Student: How does a binder cover a site on an NAD-P-binding protein from Agaricomycotina where greasy rings and prolines lie among charged side chains and exposed loop backbone?

The target is: MSGFKNFALAGAGNLGQHVVKALLQLKKNGTVNVVKVLTRSSANLPTELSDLGASFVEVNYEDPESLKNALMGIDVVISTLGAPALTTQTQLADASSAAGVKLFVPSEFGGKMDGNMGHPVFATKNTLRQHLRDKGLPFTIFCTGLFPDFVLKSSFAFDFINKKVAFGGSGDEPISWTSMPDVARYVAHVLTALPKDELEWRTFRIEGDRHSFNSLISEYEKRTGATIKVSKRSRAELEAALKENPYDFVSFLFLDWDLGGGACGTPDEVTKGVWPEWDPRKALDIAIEGAV

The starting minibinder is: SLLELLLDMDTESLKKLLEMDDDELIELFKKNGVDPEEEAFYLLSIMIFKEMWEKDDDDSDDEKVKKFRKNLQYLIENYDTMLKVYKNFFI

Predicted structure:
């Protein structure tokens, strides 16, 4: 047990709302006491979360006292803010330290960062980690791969309804697939169930499932009897598209995944033995569900 | 929208963006009615502009602005798609 009971979350978007819900389930049984959601604006607040017992606090990130006051009594701050929120996360980290927060979870929740750490999209994550080290504020990193509940149900690349899939490169690079609810449950569990010394300065590398695009499509075809039309863009085509227009985030992601950026780590690096009862959904099941 | 206003800015006005820090940019976004939940996406867009400017050693300032306007036009034309991709992958 960490002894952490009081949680604040910044960035209640798609993933953040799942994390808040997971913490609220632990609040029902008394494991968690406070679930506080920091917001820049009270407009469009998700009322479902307040009905479940979350408190919302409006903060001004440009006012250190606003942040510090919101974080008094908080044990853990979790950031699910979007990149490149470096300034905002730095302000949050400084206020966390000043308020006596014991652990910071920066906004990572991606794959292994080794291949593209120089790209502006990812460079801010390294800067924030160093800032946290310099402040002496312990932090925990979660590497979780791709979200199948978006990627495999989205029409931007994976359209199982119309039996068409598009991606870049060979399609043989491994990808870690972890649904947003499964990430959220894992995060909430380890932050409460593990001793503090197993959380501080630690990286958790988790996956619900491991499939390349090719292997996932092959298993889908075997299970359903469907034939999927696959359109591949070469690595050279992706590199040329990005050189032509760096705002082509689809080409950026396709290249990153072909470079190994979709895996949370190698199989030996995957975190094991922490929560045997964690039973994440399989990517294939999510793909089949999205096809109906 | 602010992105459309940026298309119409002259070279000297766009170069002033290169000198703005995140706090100054956030104030600019607020002044121009940017949704607070999209501020990080707009910051990413300006960071990419700064990166392009700094890495391009071969072009004149006017040529750099032309490239930026072309790239920004792409972002505007594909805004809903790129925002959706950002929200789900750049957390």
């Amino acid at each position: 047990m960490s002894g952490f009971k009081n949680f604040a979350l910044a960035g209640a978007g798609n993933l953040g709302q799942h994390v808040v819900k997971a913490l609220l389930q632990l609040k029902k049984n008394g494991t968690v006491n406070v679930v506080k959601v920091l917001t820049r604006s009270s407009a469009n607040l998700p009322t479902e979360l307040s009905d479940l017992g979350a408190s919302f606090v409006e903060v001004n990130y440009e006012d250190p006292e606003s942040l510090k006051n919101a974080l008094m009594g908080i044990d853990v701050v979790i950031s699910t803010l979007g990149a490149p929120a470096l300034t905002t996360q730095t302000q949050l980290a400084d206020a966390s330290s000043a308020a006596g927060v014991k652990l910071f979870v920066p906004s990572e929740f991606g794959g292994k960062m080794d291949g593209n750490m120089g790209h502006p999209v990812f460079a801010t994550k390294n800067t924030l980690r160093q800032h946290l080290r310099d402040k002496g504020l312990p932090f925990t990193i979660f590497c979780t791969g791709l979200f199948p509940d978006f990627v495999l149900k989205s029409s931007f690349a994976f359209d199982f309804i119309n039996k068409k899939v598009a991606f870049g490169g060979s399609g043989d690079e491994p990808i870690s697939w972890t649904s947003m609810p499964d990430v959220a449950r894992y995060v909430a569990h380890v932050l409460t169930a593990l001793p503090k010394d197993e959380l501080e300065w630690r990286t958790f590398r988790i996956e619900g499932d491991r499939h390349s695009f090719n292997s996932l499509i092959s298993e889908y075809e075997k299970r359903t009897g469907a034939t999927i039309k696959v359109s591949k863009r070469s690595r050279a085509e992706l590199e040329a598209a990005l050189k032509e227009n760096p705002y082509d985030f689809v080409s950026f992601l396709f290249l990153d995944w072909d470079l190994g950026g979709g895996a949370c780590g190698t199989p030996d690096e995957v975190t094991k033995g922490v929560w045997p009862e964690w039973d994440p959904r399989k990517a294939l099941d999510i793909a089949i569900e999205g096809a109906v | 929208s602010l992105l459309e206003l940026l298309l119409d800015m002259d070279t000297e006005s766009l170069k002033k963006l290169l000198e703005m820090d995140d706090d100054e940019l956030i104030e600019l976004f607020k002044k121009n009615g940017v949704d607070p939940e999209e501020e990080a996406f707009y910051l990413l867009s300006i960071m990419i502009f700064k990166e392009m400017w700094e890495k391009d050693d071969d072009d004149s300032d006017d040529e750099k602005v032309k490239k930026f306007r072309k790239n920004l036009q792409y972002l505007i034309e594909n805004y809903d798609t790129m925002l959706k991709v950002y929200k789900n992958f750049f957390i």

Tutor: It has to bury nonpolar surface without stranding polar groups. The structures here, and the effect of every replacement, are inferred from a model rather than measured. Each round alters the best binder so far, the incumbent.

Student: What does Y74→W + K84→D do?

Tutor: It is predicted to improve binding, and both replacements carry forward. In helix 5, W74 lies against target N245, Y247 and D248, as tyrosine does, while position 84 still touches target F150. The broader ring may cover that loop better, but the charge reversal could also contribute.

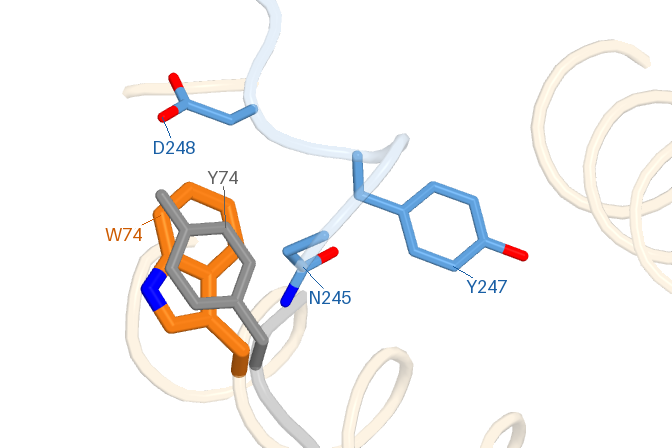
Y74→W beside target N245, Y247 and D248, with the old side chain gray, the new one orange and target residues blue. Throughout, dashed lines are the polar contacts of just the one model drawn; the text goes by what most predictions agree on, which may be fewer bonds.

Student: And E27→L + Y86→L?

Tutor: This design is predicted to bind far more weakly than the incumbent. Position 27 in helix 3 has no lasting target contact either way. Y86 in helix 5 rests on target G82 and A83 and hydrogen-bonds to the A83 backbone. Leucine, shorter and lacking a hydroxyl, only grazes the target, which may explain the loss.

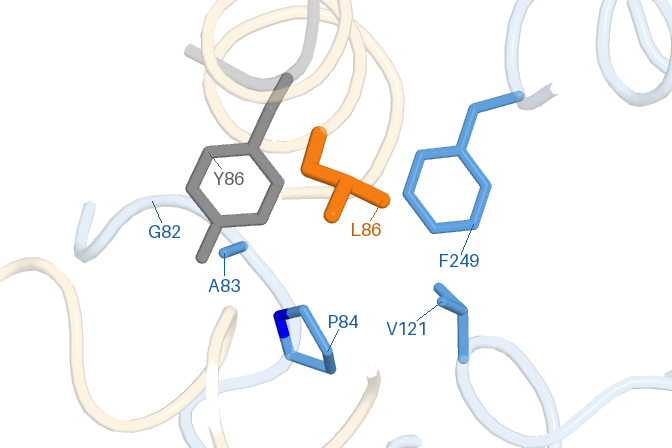
Y86→L near target G82, A83, P84 and V121.

Student: What about L44→I + W74→H?

Tutor: By the model, it is much less likely to bind. The incumbent's L44, in helix 4, sits among target P84, V121 and F249, while W74 covers the target's N245 loop. The variant cannot be placed reliably, so there are no new contacts to explain the result.

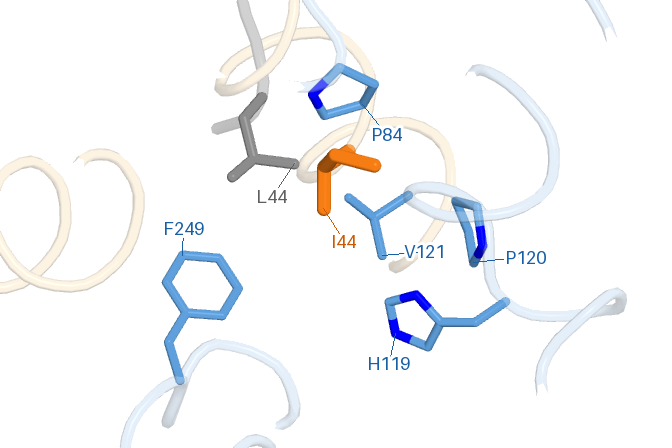
L44→I with target P84, V121 and F249.

Student: How does A40→I + W74→H fare?

Tutor: It is predicted to impair binding greatly. In helix 4, I40 presses on target P84, which alanine only brushes, while binder L44 loses target V121 and F249. H74 hydrogen-bonds to target N245 but gives up Y247 and D248. Crowding at 40 or the smaller ring at 74 could be responsible.

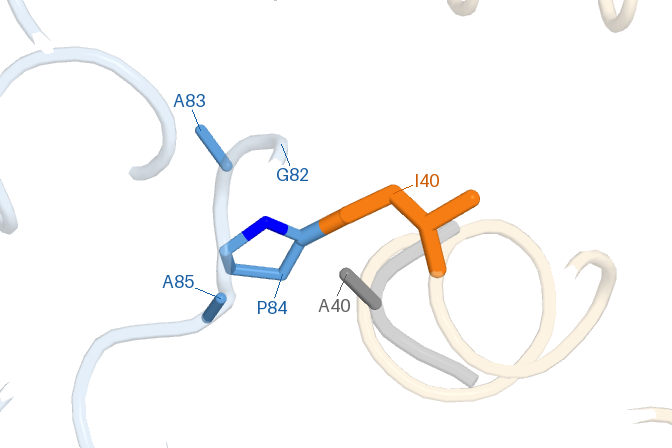
A40→I beside target G82, A83, P84 and A85.

Student: What follows from M82→I + F90→Y?

Tutor: Much weaker binding is predicted. In helix 5, I82 keeps target F249 but loses D248. F90, in the binder's terminal loop, nestles among target V121, F249, F252 and L253, with a backbone hydrogen bond to A83. Tyrosine instead meets target L15, T80 and F147, perhaps because its hydroxyl suits the original greasy pocket poorly.

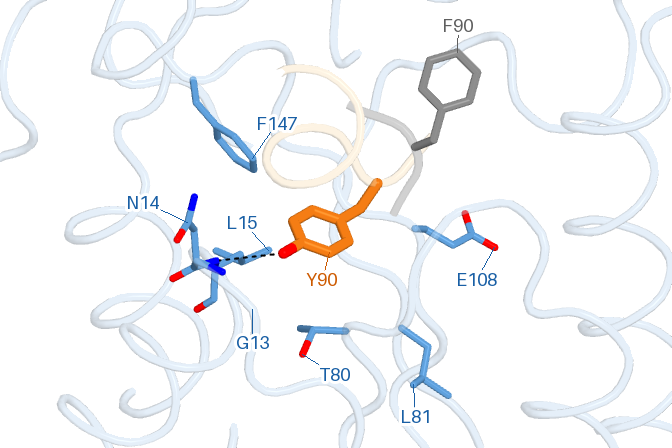
F90→Y with target L15, T80 and F147.

Student: And V85→I + F89→M, in helix 5?

Tutor: The pair is predicted to impair binding severely. I85 keeps target F156 and adds F150. However, F89 spans target F150, V151, F156, L253 and W257, whereas methionine reaches only L253, and binder F90 loses its backbone hydrogen bond. A slender chain probably cannot replace a ring in this aromatic cluster.

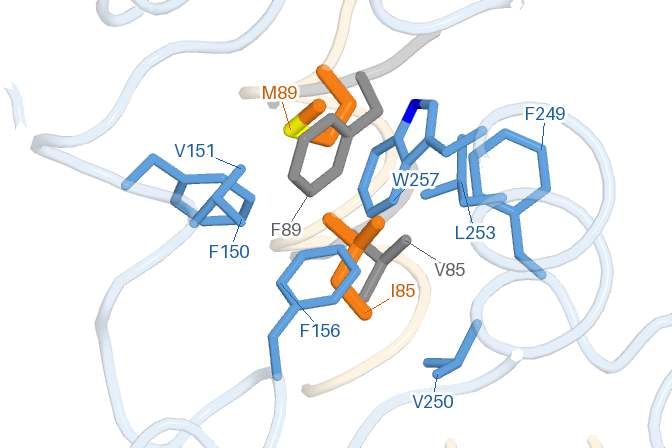
V85→I + F89→M among target F150, F156, L253 and W257.

Student: What happens with M52→F + F90→M?

Tutor: This design is predicted to bind more weakly. Position 52 in helix 4 touches target P246 either way. M90 preserves the backbone bond and most pocket contacts but misses target L253. Incomplete filling is a plausible cause, though the added bulk at 52 may matter too.

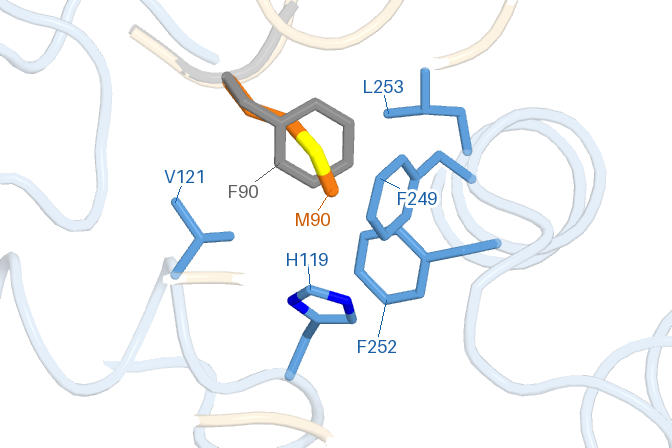
F90→M with target V121, F249, F252 and L253.

Student: How about W74→H + I91→A?

Tutor: Binding becomes far less likely, by the model. Of tryptophan's target partners, H74 retains only N245. The binder's terminal I91 contacts target L15, T80 and F147 and makes a backbone hydrogen bond to K125, whereas alanine merely skims the surface. Both replacements probably bury less nonpolar area.

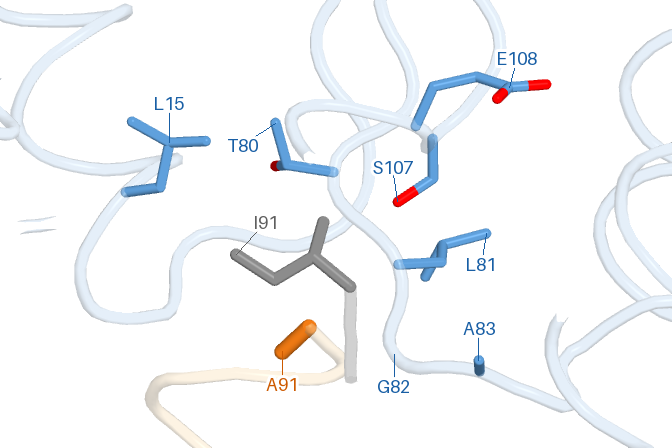
I91→A near target L15, T80 and S107.

Student: What does K30→L + F68→W give?

Tutor: Predicted binding is about unchanged, so the incumbent stays. Leucine in helix 3 removes a salt bridge to target E62. In helix 5, W68 leans on and hydrogen-bonds to target Y247, which phenylalanine scarcely reaches. The effects may cancel, or both may be small.

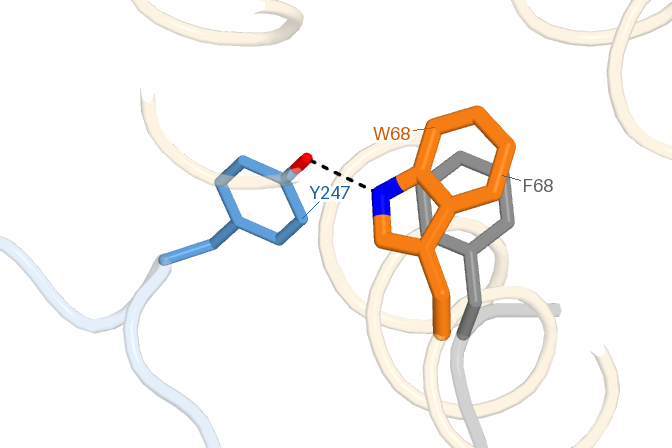
F68→W beside target Y247.

Student: And the round with A40→I + F90→L?

Tutor: That variant is predicted to bind much more weakly. The binder shifts, taking position 40 from beside target P84 to P120 and V121. L90 touches target G82, abandoning phenylalanine's pocket and backbone bond. Extra bulk at 40, a missing ring at 90, or both may unseat it.

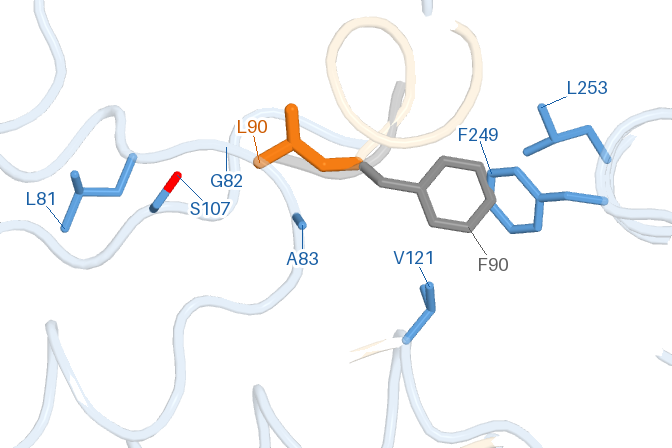
F90→L with target G82, A83, V121 and F249.

Student: What about I26→Y + K87→R?

Tutor: The model finds it about as likely to bind, and neither replacement is kept. Position 26 in helix 3 still only brushes the target near E62, and position 87 in helix 5 loses a faint contact with target N14. Both seem peripheral. Binder E39 also loses its salt bridge to target R40, without evident net cost.

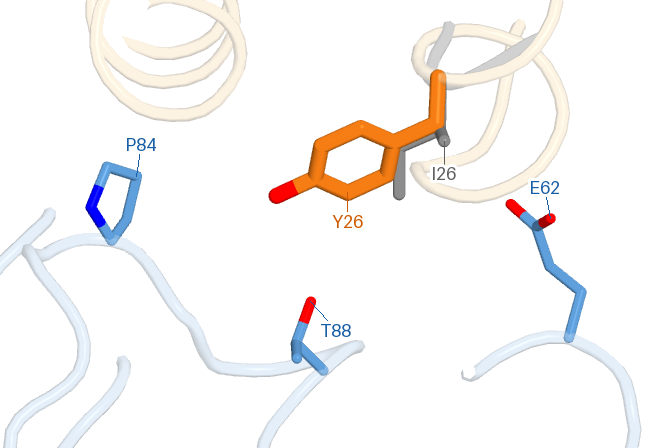
I26→Y near target E62, P84 and T88.

Student: How does S45→L + K67→R fare?

Tutor: It is predicted to bind more tightly and becomes the incumbent. In helix 4, L45 keeps serine's backbone hydrogen bond to target Y247 and adds packing against Y247 and F249. Position 67 in helix 5 has no stable target contact before or after. Covering those rings is the likelier explanation, though the replacements are not separated. Elsewhere, binder Y86 trades target G82 and A83 for P84.

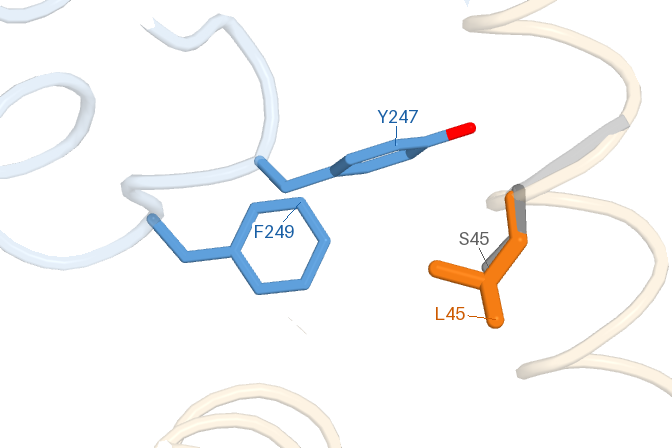
S45→L beside target Y247 and F249.

Student: What comes of I26→T + Y86→R?

Tutor: A large impairment of binding is predicted. T26 loses isoleucine's glancing contacts with target R40 and T88. R86 leaves target P84 and hydrogen-bonds to the G82 and A83 backbone, while binder L44 loses target V121. Those bonds may not repay removing a ring and partly burying a charge.

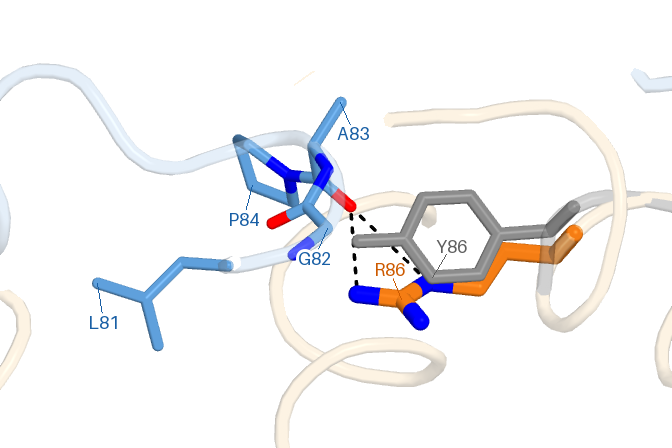
Y86→R with target L81, G82, A83 and P84.

Student: And F49→I + L75→M?

Tutor: By the model, this design is far less likely to bind. I49 in helix 4 meets target Y247 more fully than phenylalanine does, and position 75 in helix 5 keeps touching it. These local contacts do not explain the drop. Farther away, binder M47 loses target V121 and binder Y86 loses target P84, suggesting a wider rearrangement.

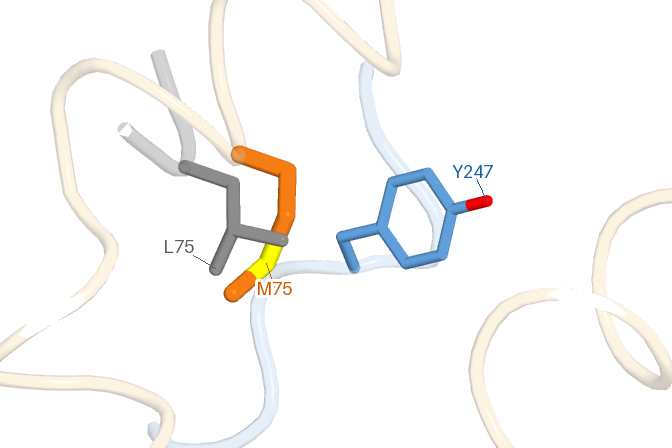
L75→M beside target Y247.

Student: What does L45→M + M82→N do?

Tutor: It is predicted to impair binding. M45 holds target Y247 but loses F249. N82 still touches target F249 and hydrogen-bonds to its backbone, but loses D248. Poorer nonpolar cover around F249 may outweigh the new bond.

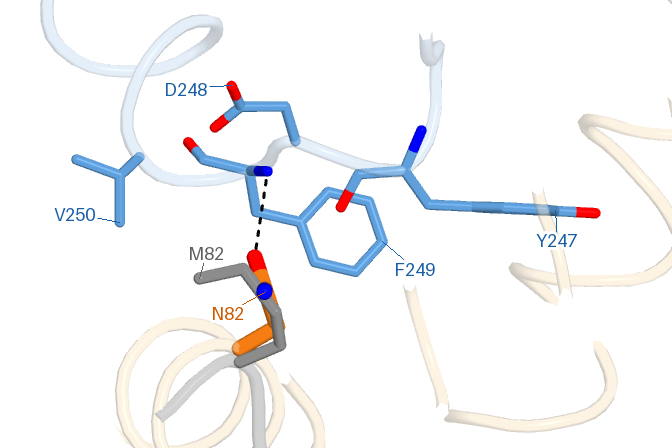
M82→N with target Y247, D248, F249 and V250.

Student: Which design is best overall?

Tutor: The one carrying S45→L + K67→R + Y74→W + K84→D, which is predicted to bind more tightly than the start and has a confidently modelled interface.

Its sequence is: SLLELLLDMDTESLKKLLEMDDDELIELFKKNGVDPEEEAFYLLLIMIFKEMWEKDDDDSDDEKVKRFRKNLQWLIENYDTMLDVYKNFFI

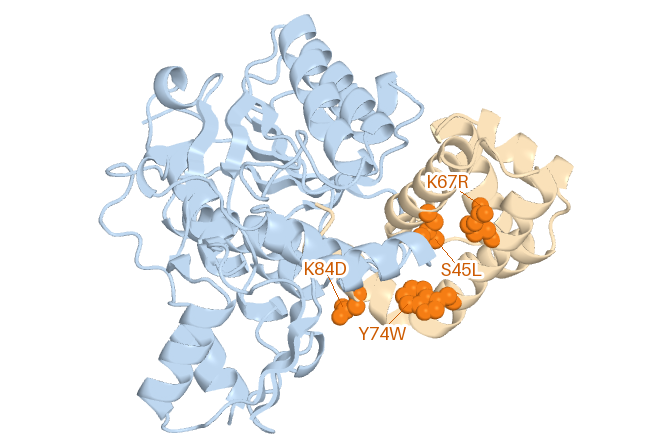
The whole final complex, with the target pale blue, the binder pale orange and side chains that differ from the start as orange spheres.

Student: So what does this target want from a binder?

Tutor: The predictions favor well-fitted nonpolar cover. On the binder, that means leucines at 44 and 45 and methionine at 82 around target F249, and tryptophan at 74 over the target's N245 loop. Near the binder's end, they favor tyrosine at 86 beside target P84, phenylalanine at 89 for the aromatic cluster and at 90 for the greasy pocket, and isoleucine at 91 against target L15 and F147.

Because replacements come in pairs, each preference is an inference. The predictions argue against isoleucine at binder position 40, histidine at 74, a hydroxyl at 90, trimming 91, or removing the rings at 86, 89 and 90. They favor keeping hydrophobic packing over trading it for extra hydrogen bonds.